# Fitting an antibody to a KEOPS complex subunit

The surface this antibody covers has two parts: an exposed strand edge with charged residues nearby, and a largely hydrophobic helix face beside it. Both belong to a KEOPS complex subunit from Thermoplasmatales archaeon SG8-52-4.

The target sequence, possibly one domain of the protein: MKSFQNRWGEIMDFKCDIIIEFDTDEKVKNVKKSIEVDNFDFVTLKVIGKKLEAHIKAKSISSLLHTLDDYLACISIASNIVD

The starting antibody Fv: VH: QVQLVQSGAEVKKPGSSVKVSCKASGGTFSYLSISWVRQAPGQGLEWMGWINRRTGNANYAQKFQGRVIITADESSNTAYMELNSLKSEDTAVYYCAKDMPYRRGGILIIGAGAMDIWGQGTMVTVSS VL: DIVLTQTPLSLPVSLGDQASISCRSSQSLQGYSIYISRHWYLQKPGQSPKLLIYKVSNRFSGVPDRFSGSGSGTDFTLKISRVEAEDLGVYFCSQSLLPILTTFGAGTKLELK

Structure prediction before any mutation:
């Protein structure tokens, strides 16, 4: 019986929630705009005040860490441009 | 002072399910991740999974994938761990614990981390 | 995937002794070490575990300075400079692959000779 229970195992999704706080609302807006051009299907961006929230999911731990690394690198580059 | 208070001990039959609650009180919970950890009698600690209370996002240890469901009700400051298809090997004390967020500069990562505040534990006994 | 090997499993001591507990990680994710954090917990009989050391060497609030943590590469160590009666119990090392999962070592029982 490959039923409801196997659905979770077959999805095998891993999730990561990060919050990045910036000094100003302007920095947050500029950083989000800069990195949206590299938008990934598995990444959701949200701005709340001075904070950028990123919600990442992946099918493996390795993919999640790779995406996290790339995303933090992109944010670091974008932050330097705005500074 | 933040405290985590768990539901009372339970006795279950094999094949059934259990749902343990973990209520947070006495403080402010910003960016909270709650982990669940179990300990069989005389054994070590075994991490089961975590939940982000605000978003409902959860990750599970591979061993429990498909059997464990971790949820949260932010309005009542309560997290829940449900373990299905119970076996005698699931007899254990089940703990909830607050994960410390990982902060590096202006970056805050929410999820599994050091567990700074622990609930009192809930004994679940699975026997026929 | 990740295994923590904790040694020794039992550590008999006299009060006032120095104690050292080691933990070694079998991590398989080269290049992602910045997402690895390592911790120590004490569980006294009949109690929930309590955080002692987080991120290798940081003492948690209220932890006496006779507890210290250190680490290099995949190895990390907890030291107690002078064991007191309140220090008896089971010590667990742990590693978090942030923010995905946590792993525990098997535990070390610190007990009187």
């Amino acid at each position: 019986m490959k039923s409801f229970q196997n659905r979770w195992g077959e999805i095998m999704d891993f999730k990561c929630d990060i919050i990045i706080e910036f000094d100003t609302d302007e920095k947050v807006k500029n950083v989000k705009k800069s990195i949206e051009v590299d938008n990934f299907d598995f990444v959701t961006l949200k701005v709340i005040g001075k904070k950028l929230e990123a919600h990442i999911k992946a099918k493996s731990i390795s993919s999640l860490l790779h995406t996290l690394d790339d995303y933090l690198a992109c944010i670091s580059i974008a932050s330097n441009i705005v500074d | 002072q933040v405290q985590l208070v768990q539901s009372g001990a339970e006795v279950k039959k094999p094949g059934s399910s259990v749902k343990v609650s973990c209520k947070a009180s006495g403080g402010t919970f910003s960016y909270l991740s709650i982990s669940w950890v179990r300990q069989a009698p005389g054994q070590g600690l075994e991490w089961m999974g975590w939940i982000n209370r605000r978003t409902g996002n959860a990750n599970y240890a591979q061993k429990f994938q498909g059997r464990v469901i971790i949820t949260a009700d932010e309005s009542s400051n309560t997290a829940y761990m449900e373990l299905n298809s119970l076996k005698s090997e699931d007899t254990a004390v089940y703990y909830c614990a607050k994960d410390m967020p990982y902060r590096r500069g202006g970056i805050l990562i929410i999820g599994a981390g050091a567990m700074d505040i622990w609930g009192q534990g809930t004994m679940v006994t699975v026997s026929s | 995937d990740i295994v923590l090997t904790q040694t020794p499993l039992s550590l008999p001591v006299s009060l006032g002794d120095q104690a050292s507990i080691s933990c070694r990680s079998s991590q398989s994710l080269q290049g992602y070490s910045i997402y690895i954090s390592r911790h120590w917990y004490l569980q006294k009989p009949g109690q929930s575990p309590k955080l002692l050391i987080y991120k290798v060497s940081n003492r948690f609030s209220g932890v006496p300075d006779r507890f210290s943590g250190s680490g290099s590469g995949t190895d990390f160590t907890l030291k107690i400079s002078r064991v007191e009666a309140e220090d008896l119990g089971v010590y667990f090392c742990s590693q978090s692959l942030l923010p995905i999962l946590t792993t525990f070592g098997a535990g070390t029982k610190l007990e009187l000779k």

Binder residues are marked HC (heavy chain) or LC (light chain), and unmarked residues are the target's. Numbering runs sequentially along each chain, following no antibody scheme. Every structure and every effect on binding here is computed, not measured. Each variant is compared with its parent, the best design so far, and its edits carry forward only where stated.

## The strand edge and its neighbouring helix

Would ordering HC Asn57Asp, HC Leu108Phe and LC Tyr32Ile give me a better binder?

Prediction: No, a worse one. HC Asp57 gains a hydrogen bond to His55 but trades the one to Asp17 for a likely charge repulsion. LC Ile32 keeps Leu65 and loses His66 and Asp69, while HC Phe108 adds packing against Ile19. No single edit can take the blame.

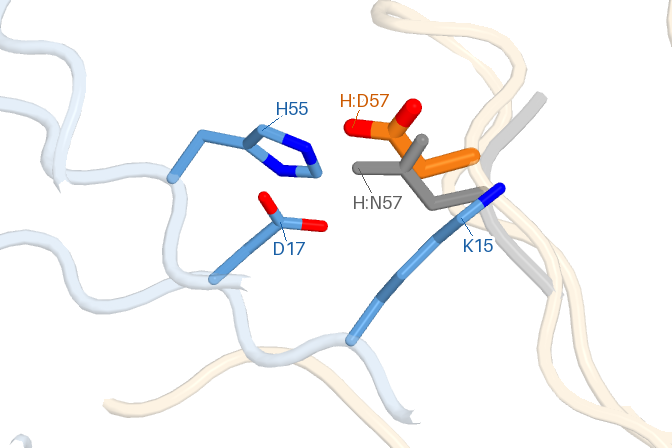
HC Asn57Asp, with the old side chain gray, the new one orange, and target Lys15, Asp17 and His55 blue. The close-ups each come from a single predicted structure, whose polar contacts are dashed; the text follows the consensus of the predictions, so the two can differ.

Will HC Ile109Arg let the binder engage the target more strongly?

Prediction: No, far less strongly. The isoleucine only grazes Cys16 and Asp17, yet the arginine variant cannot be placed reliably. A long, charged side chain may not fit here.

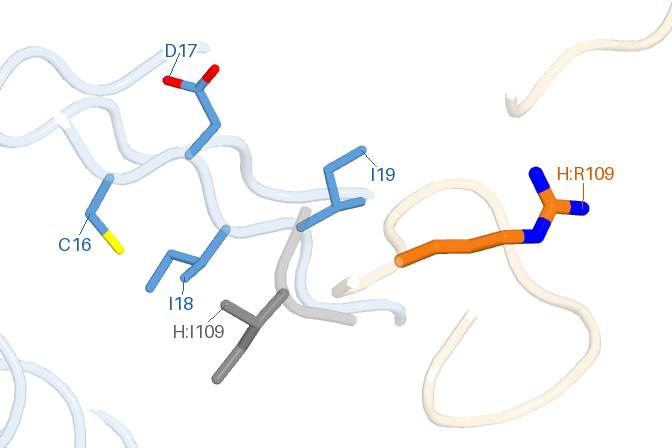
HC Ile109Arg overlaid on the parent's pose, near Cys16, Asp17, Ile18 and Ile19.

Assume LC Leu29Gln and LC Tyr35Leu are introduced. Does binding drop?

Prediction: Yes, it drops. LC Leu35 still rests against Leu65 and Leu68 but loses the tyrosine's packing and hydrogen bond with Asp69, a plausible cause. LC Gln29 also gives up a faint contact with Leu65.

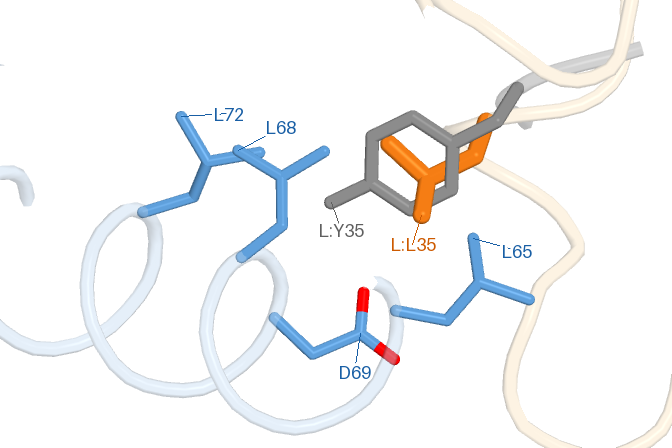
LC Tyr35Leu beside Leu65, Leu68, Asp69 and Leu72.

Does binding survive LC Gly31Tyr and LC Tyr35Arg intact?

Prediction: No, it weakens. LC Tyr31 picks up Leu65, but LC Arg35 loses the tyrosine's hold on the helix and forms no lasting salt bridge with Asp69. Elsewhere, HC Tyr31 lets go of Ile19 and Lys51.

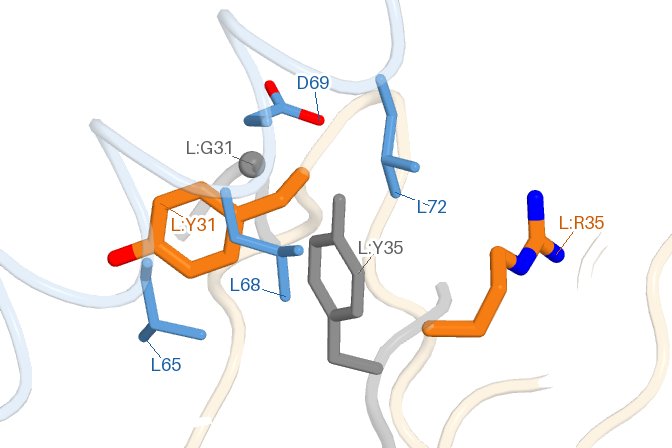
LC Tyr35Arg and LC Gly31Tyr with Leu65, Leu68, Asp69 and Leu72.

## Along the strand, from Glu21 to Asp17

Is complex formation favoured or disfavoured by HC Gly106Pro?

Prediction: Favoured. Proline keeps glycine's backbone hydrogen bond with Glu21 and adds packing against Ile20. Its ring may also stiffen the loop in a shape suited to strand pairing. Although HC Tyr31 loses its contacts in this model, the variant becomes the parent.

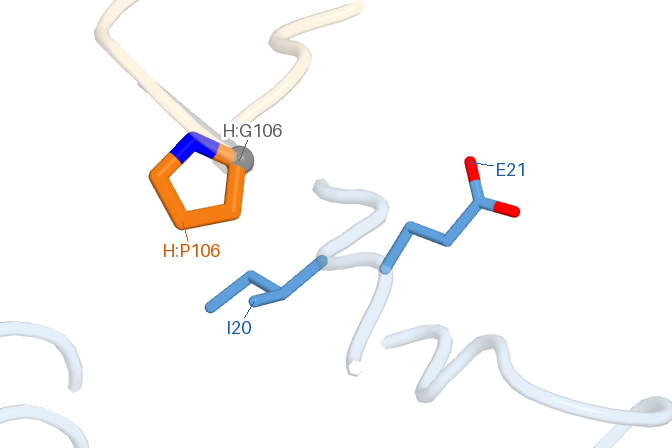
HC Gly106Pro beside Ile20 and Glu21.

Before I order HC Asn52His, HC Asn57Thr and LC Ile100Val, do they hurt binding?

Prediction: No, they help. Both HC positions keep their hydrogen bonds to Asp17 and now pack against it too, and HC Thr57 also bonds to His55. The smaller LC Val100 retains Phe14 and Ile61 but releases Leu64 and Leu65, while LC Pro99 picks up Leu64. The edits cannot be credited separately, and all three carry forward.

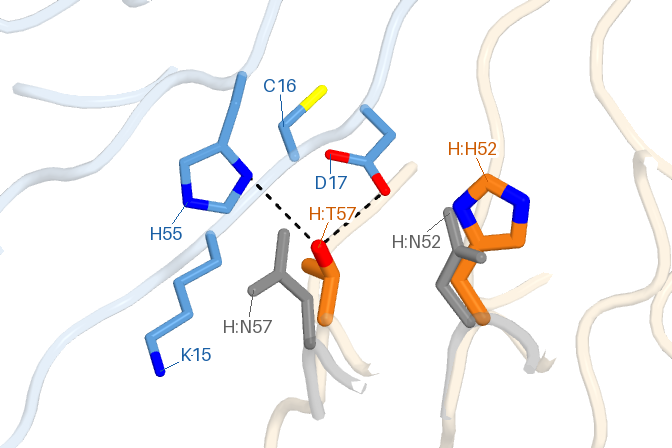
HC Asn57Thr and HC Asn52His with Lys15, Cys16, Asp17 and His55.

Would HC His52Asn, HC Arg54Tyr and HC Leu108Glu give me a better binder than this parent?

Prediction: No, a worse one. Replacing HC Arg54 removes its salt bridge with Glu53. HC Asn52 and HC Glu108 keep their hydrogen bonds but stop packing against Asp17 and Ile19, respectively. Any of these losses could matter.

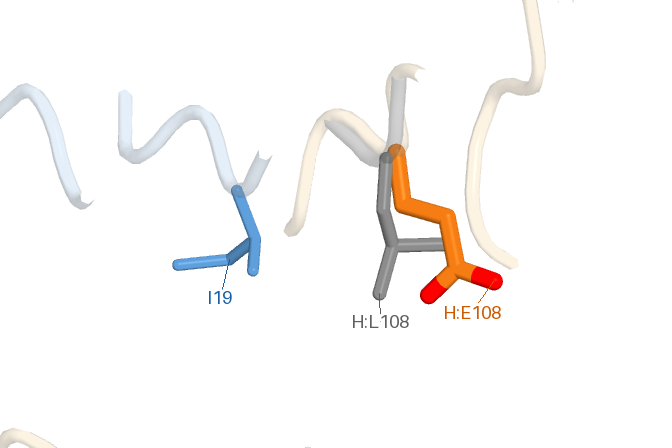
HC Leu108Glu beside Ile19.

## The helix face and the adjoining sheet

Will LC Tyr35Glu and LC Pro99Ile make the binder engage more strongly?

Prediction: No, far less strongly. No dependable pose emerges. In the parent, the tyrosine bonds to Asp69 and the proline nestles against Cys16 and Leu64. Glutamate may repel Asp69, and losing proline may reshape its loop.

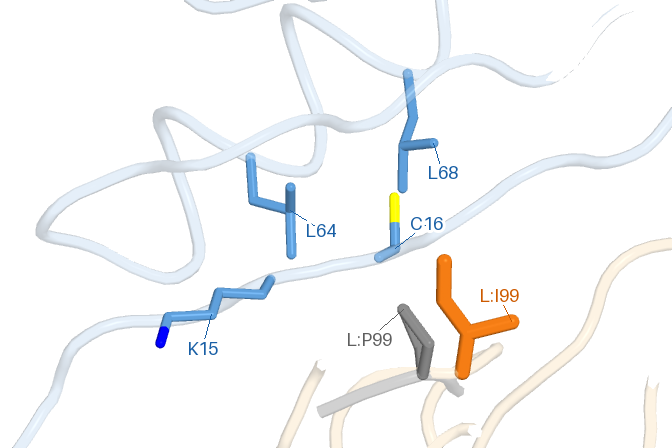
LC Pro99Ile with Lys15, Cys16, Leu64 and Leu68.

Suppose LC Leu101Phe is introduced. Does binding drop?

Prediction: No, it stays about level. The larger ring turns a glancing contact with Ile61 into real packing, without a clear benefit. The parent stays.

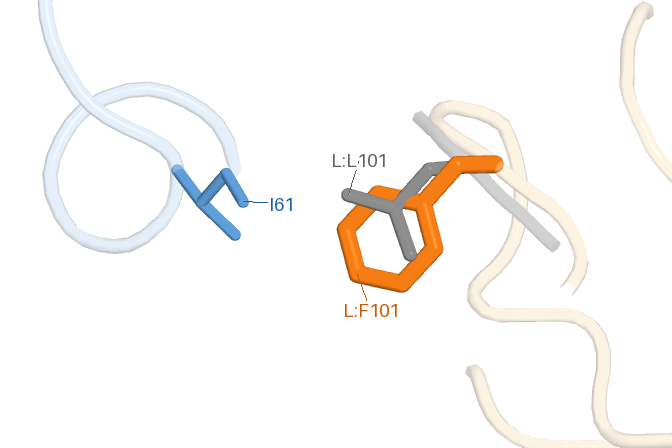
LC Leu101Phe beside Ile61.

Does binding come through HC Tyr31Arg, HC Thr57Ala and HC Leu108Phe intact?

Prediction: No, it weakens sharply. The pose is uncertain, so the clues come from the parent. Arginine would put positive charge near Lys51, the tyrosine's partner, and alanine cannot make threonine's hydrogen bonds to Asp17 and His55. Phenylalanine's own effect near Ile19 remains unknown.

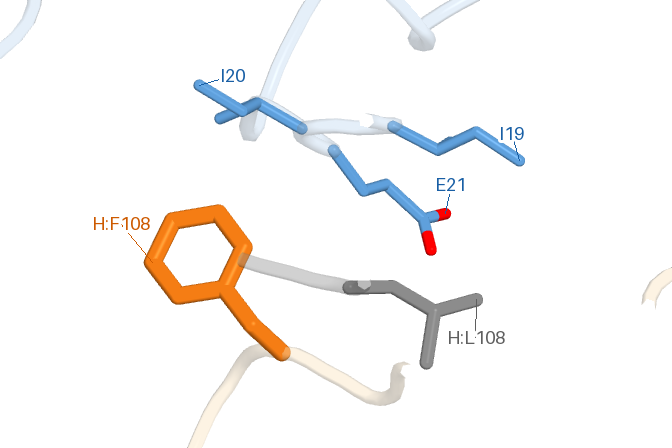
HC Leu108Phe overlaid on the parent's pose, near Ile19, Ile20 and Glu21.

Does LC Tyr35Phe favour or disfavour the complex?

Prediction: It disfavours it. The ring still lies against Leu65, Leu68 and Asp69, and even reaches Leu72, but the hydrogen bond to Asp69 is gone. Since the edit removes only a hydroxyl, that bond probably matters, though HC His52 also loses its bond to Asp17.

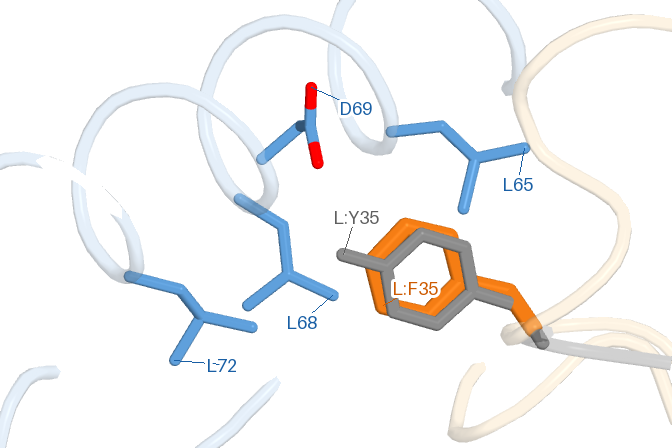
LC Tyr35Phe beside Leu65, Leu68, Asp69 and Leu72.

Before HC Gly113Leu and LC Leu101Phe go on the order sheet, do they hurt binding?

Prediction: No, they improve it, and both join the parent. LC Phe101 again packs against Ile61. Because that edit is neutral alone, the gain seems to need HC Leu113, by itself or in combination. Neither glycine nor leucine there makes steady contact with the target, so the contacts leave the gain unexplained.

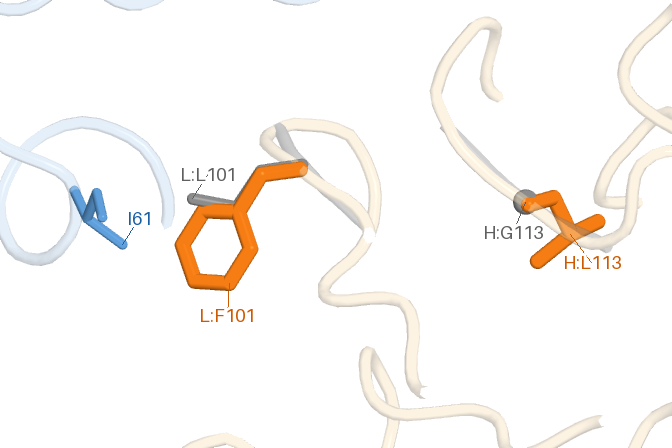
LC Leu101Phe and HC Gly113Leu, shown with Ile61.

Would ordering LC Tyr35Asn get me a better binder?

Prediction: No, a much worse one. The binder adopts a different pose, and this position loses its grip on Leu65, Leu68 and Asp69. Asparagine can form hydrogen bonds, but probably lacks the reach and broad packing surface of tyrosine.

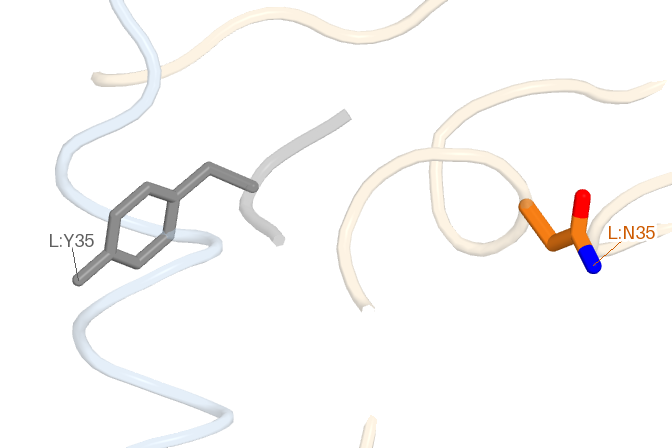
LC Tyr35Asn, with the parent overlaid on the new pose and no target residue close enough to draw.

## The hydrophobic patches between strand and helix

Will HC Ile109Phe strengthen engagement with the target?

Prediction: No, it weakens it greatly. In this parent, the isoleucine fits against Ile18 and Leu68, whereas the variant has no trustworthy pose. Arginine also fares badly here, which suggests that space is limited even for a hydrophobic replacement.

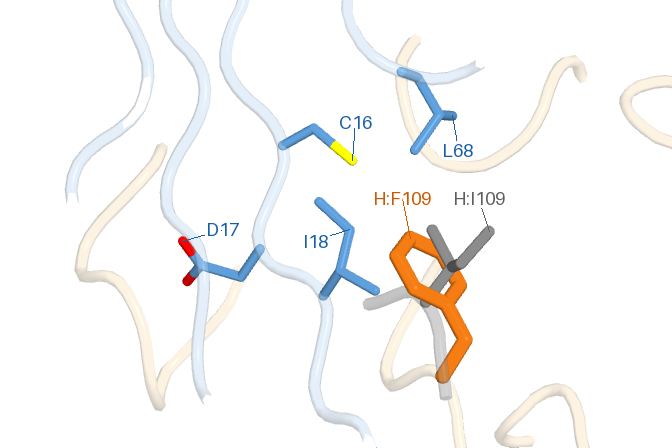
HC Ile109Phe overlaid on the parent's pose, near Cys16, Asp17, Ile18 and Leu68.

Assume HC Pro106Gly, LC Ile34Ala and LC Val100Ile go in together. Does binding fall?

Prediction: Yes, steeply. HC Gly106 loses proline's packing against Ile20 and Ile81, along with the backbone bond to Glu21. LC Ala34 drops a marginal contact with Asp69, while LC Ile100 regains Leu64 and Leu65. Losing the proline is a plausible cause, but this variant does not isolate it.

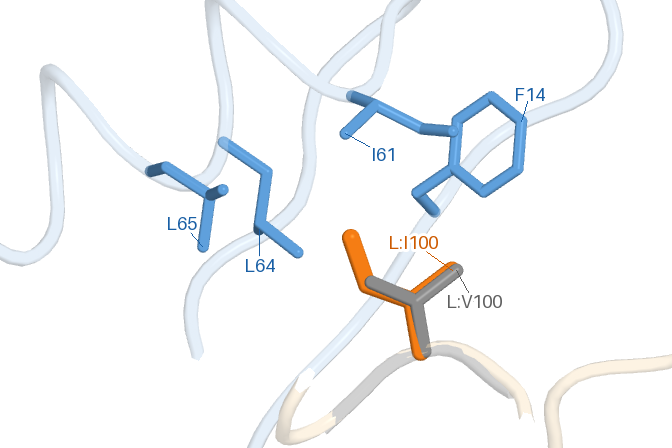
LC Val100Ile among Phe14, Ile61, Leu64 and Leu65.

Does binding survive LC Val100Tyr intact?

Prediction: No, it weakens severely. Tyrosine keeps Phe14 but loses Ile61, and several HC contacts with Asp17 and Leu68 disappear. The ring may be too bulky for the site, nudging other loops out of place.

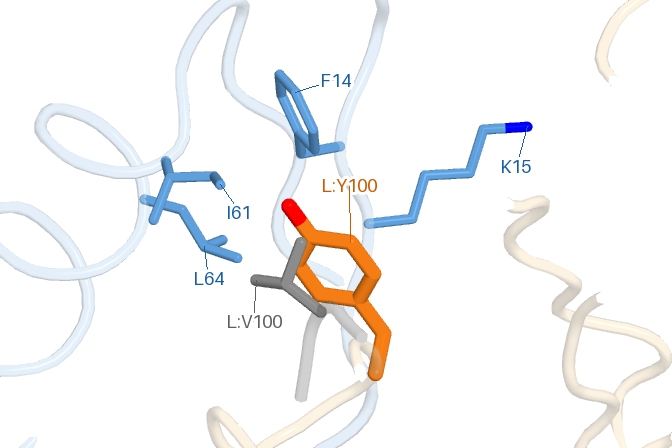
LC Val100Tyr with Phe14, Lys15, Ile61 and Leu64.

Is complex formation favoured or disfavoured by HC Pro106Leu, LC Leu98Val and LC Val100Ala?

Prediction: Strongly disfavoured. Without a reliable pose, the new contacts are unknown. Leucine lacks proline's rigidity beside Ile20, and alanine may be too small to span Phe14 and Ile61. The parent's LC Leu98 only brushes Leu65, but its replacement could contribute too.

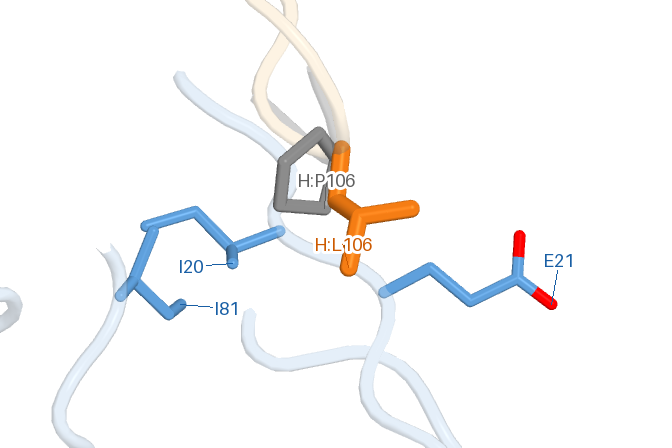
HC Pro106Leu overlaid on the parent's pose, near Ile20, Glu21 and Ile81.

## The interface as a whole

The best design carries HC Asn52His, HC Asn57Thr, HC Gly106Pro, HC Gly113Leu, LC Ile100Val and LC Leu101Phe. It is predicted to bind far better than the starting antibody, with moderate confidence in the modelled interface.

Its sequence: VH: QVQLVQSGAEVKKPGSSVKVSCKASGGTFSYLSISWVRQAPGQGLEWMGWIHRRTGTANYAQKFQGRVIITADESSNTAYMELNSLKSEDTAVYYCAKDMPYRRGPILIIGALAMDIWGQGTMVTVSS VL: DIVLTQTPLSLPVSLGDQASISCRSSQSLQGYSIYISRHWYLQKPGQSPKLLIYKVSNRFSGVPDRFSGSGSGTDFTLKISRVEAEDLGVYFCSQSLLPVFTTFGAGTKLELK

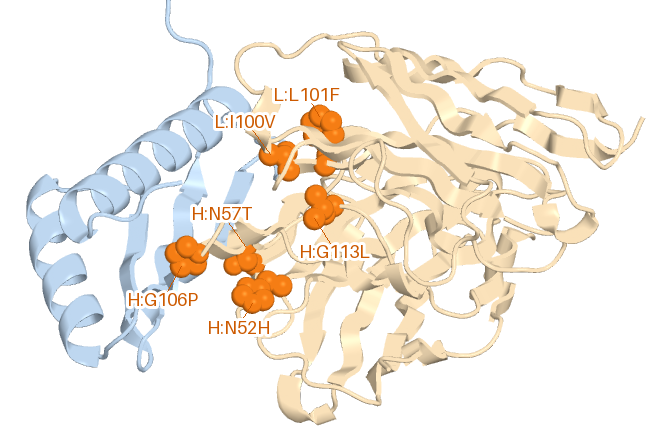
The whole final complex, with the target pale blue, the binder pale orange and side chains that differ from the start as orange spheres.

Along the strand edge, the predictions favour backbone pairing from HC Pro106, HC Leu108 and HC Ile110 to Glu21, Ile19 and Asp17, with aliphatic side chains at HC 107 and HC 109 bridging strand and helix. Around Asp17 they favour hydrogen-bond donors: HC His52, HC Thr55 and HC Thr57. Nearby, the positive HC Arg54 pairs with Glu53.

On the helix, they favour tyrosine at LC 35 for both its ring and its hydroxyl, a compact branched residue at LC 100 against Phe14 and Ile61, and LC Phe101 when combined with HC Leu113.

They argue against replacing LC Tyr35 or putting bulky side chains at HC 109 or LC 100. More tentatively, because the evidence comes from combined edits, they also discourage acidic residues facing Asp17 or Asp69.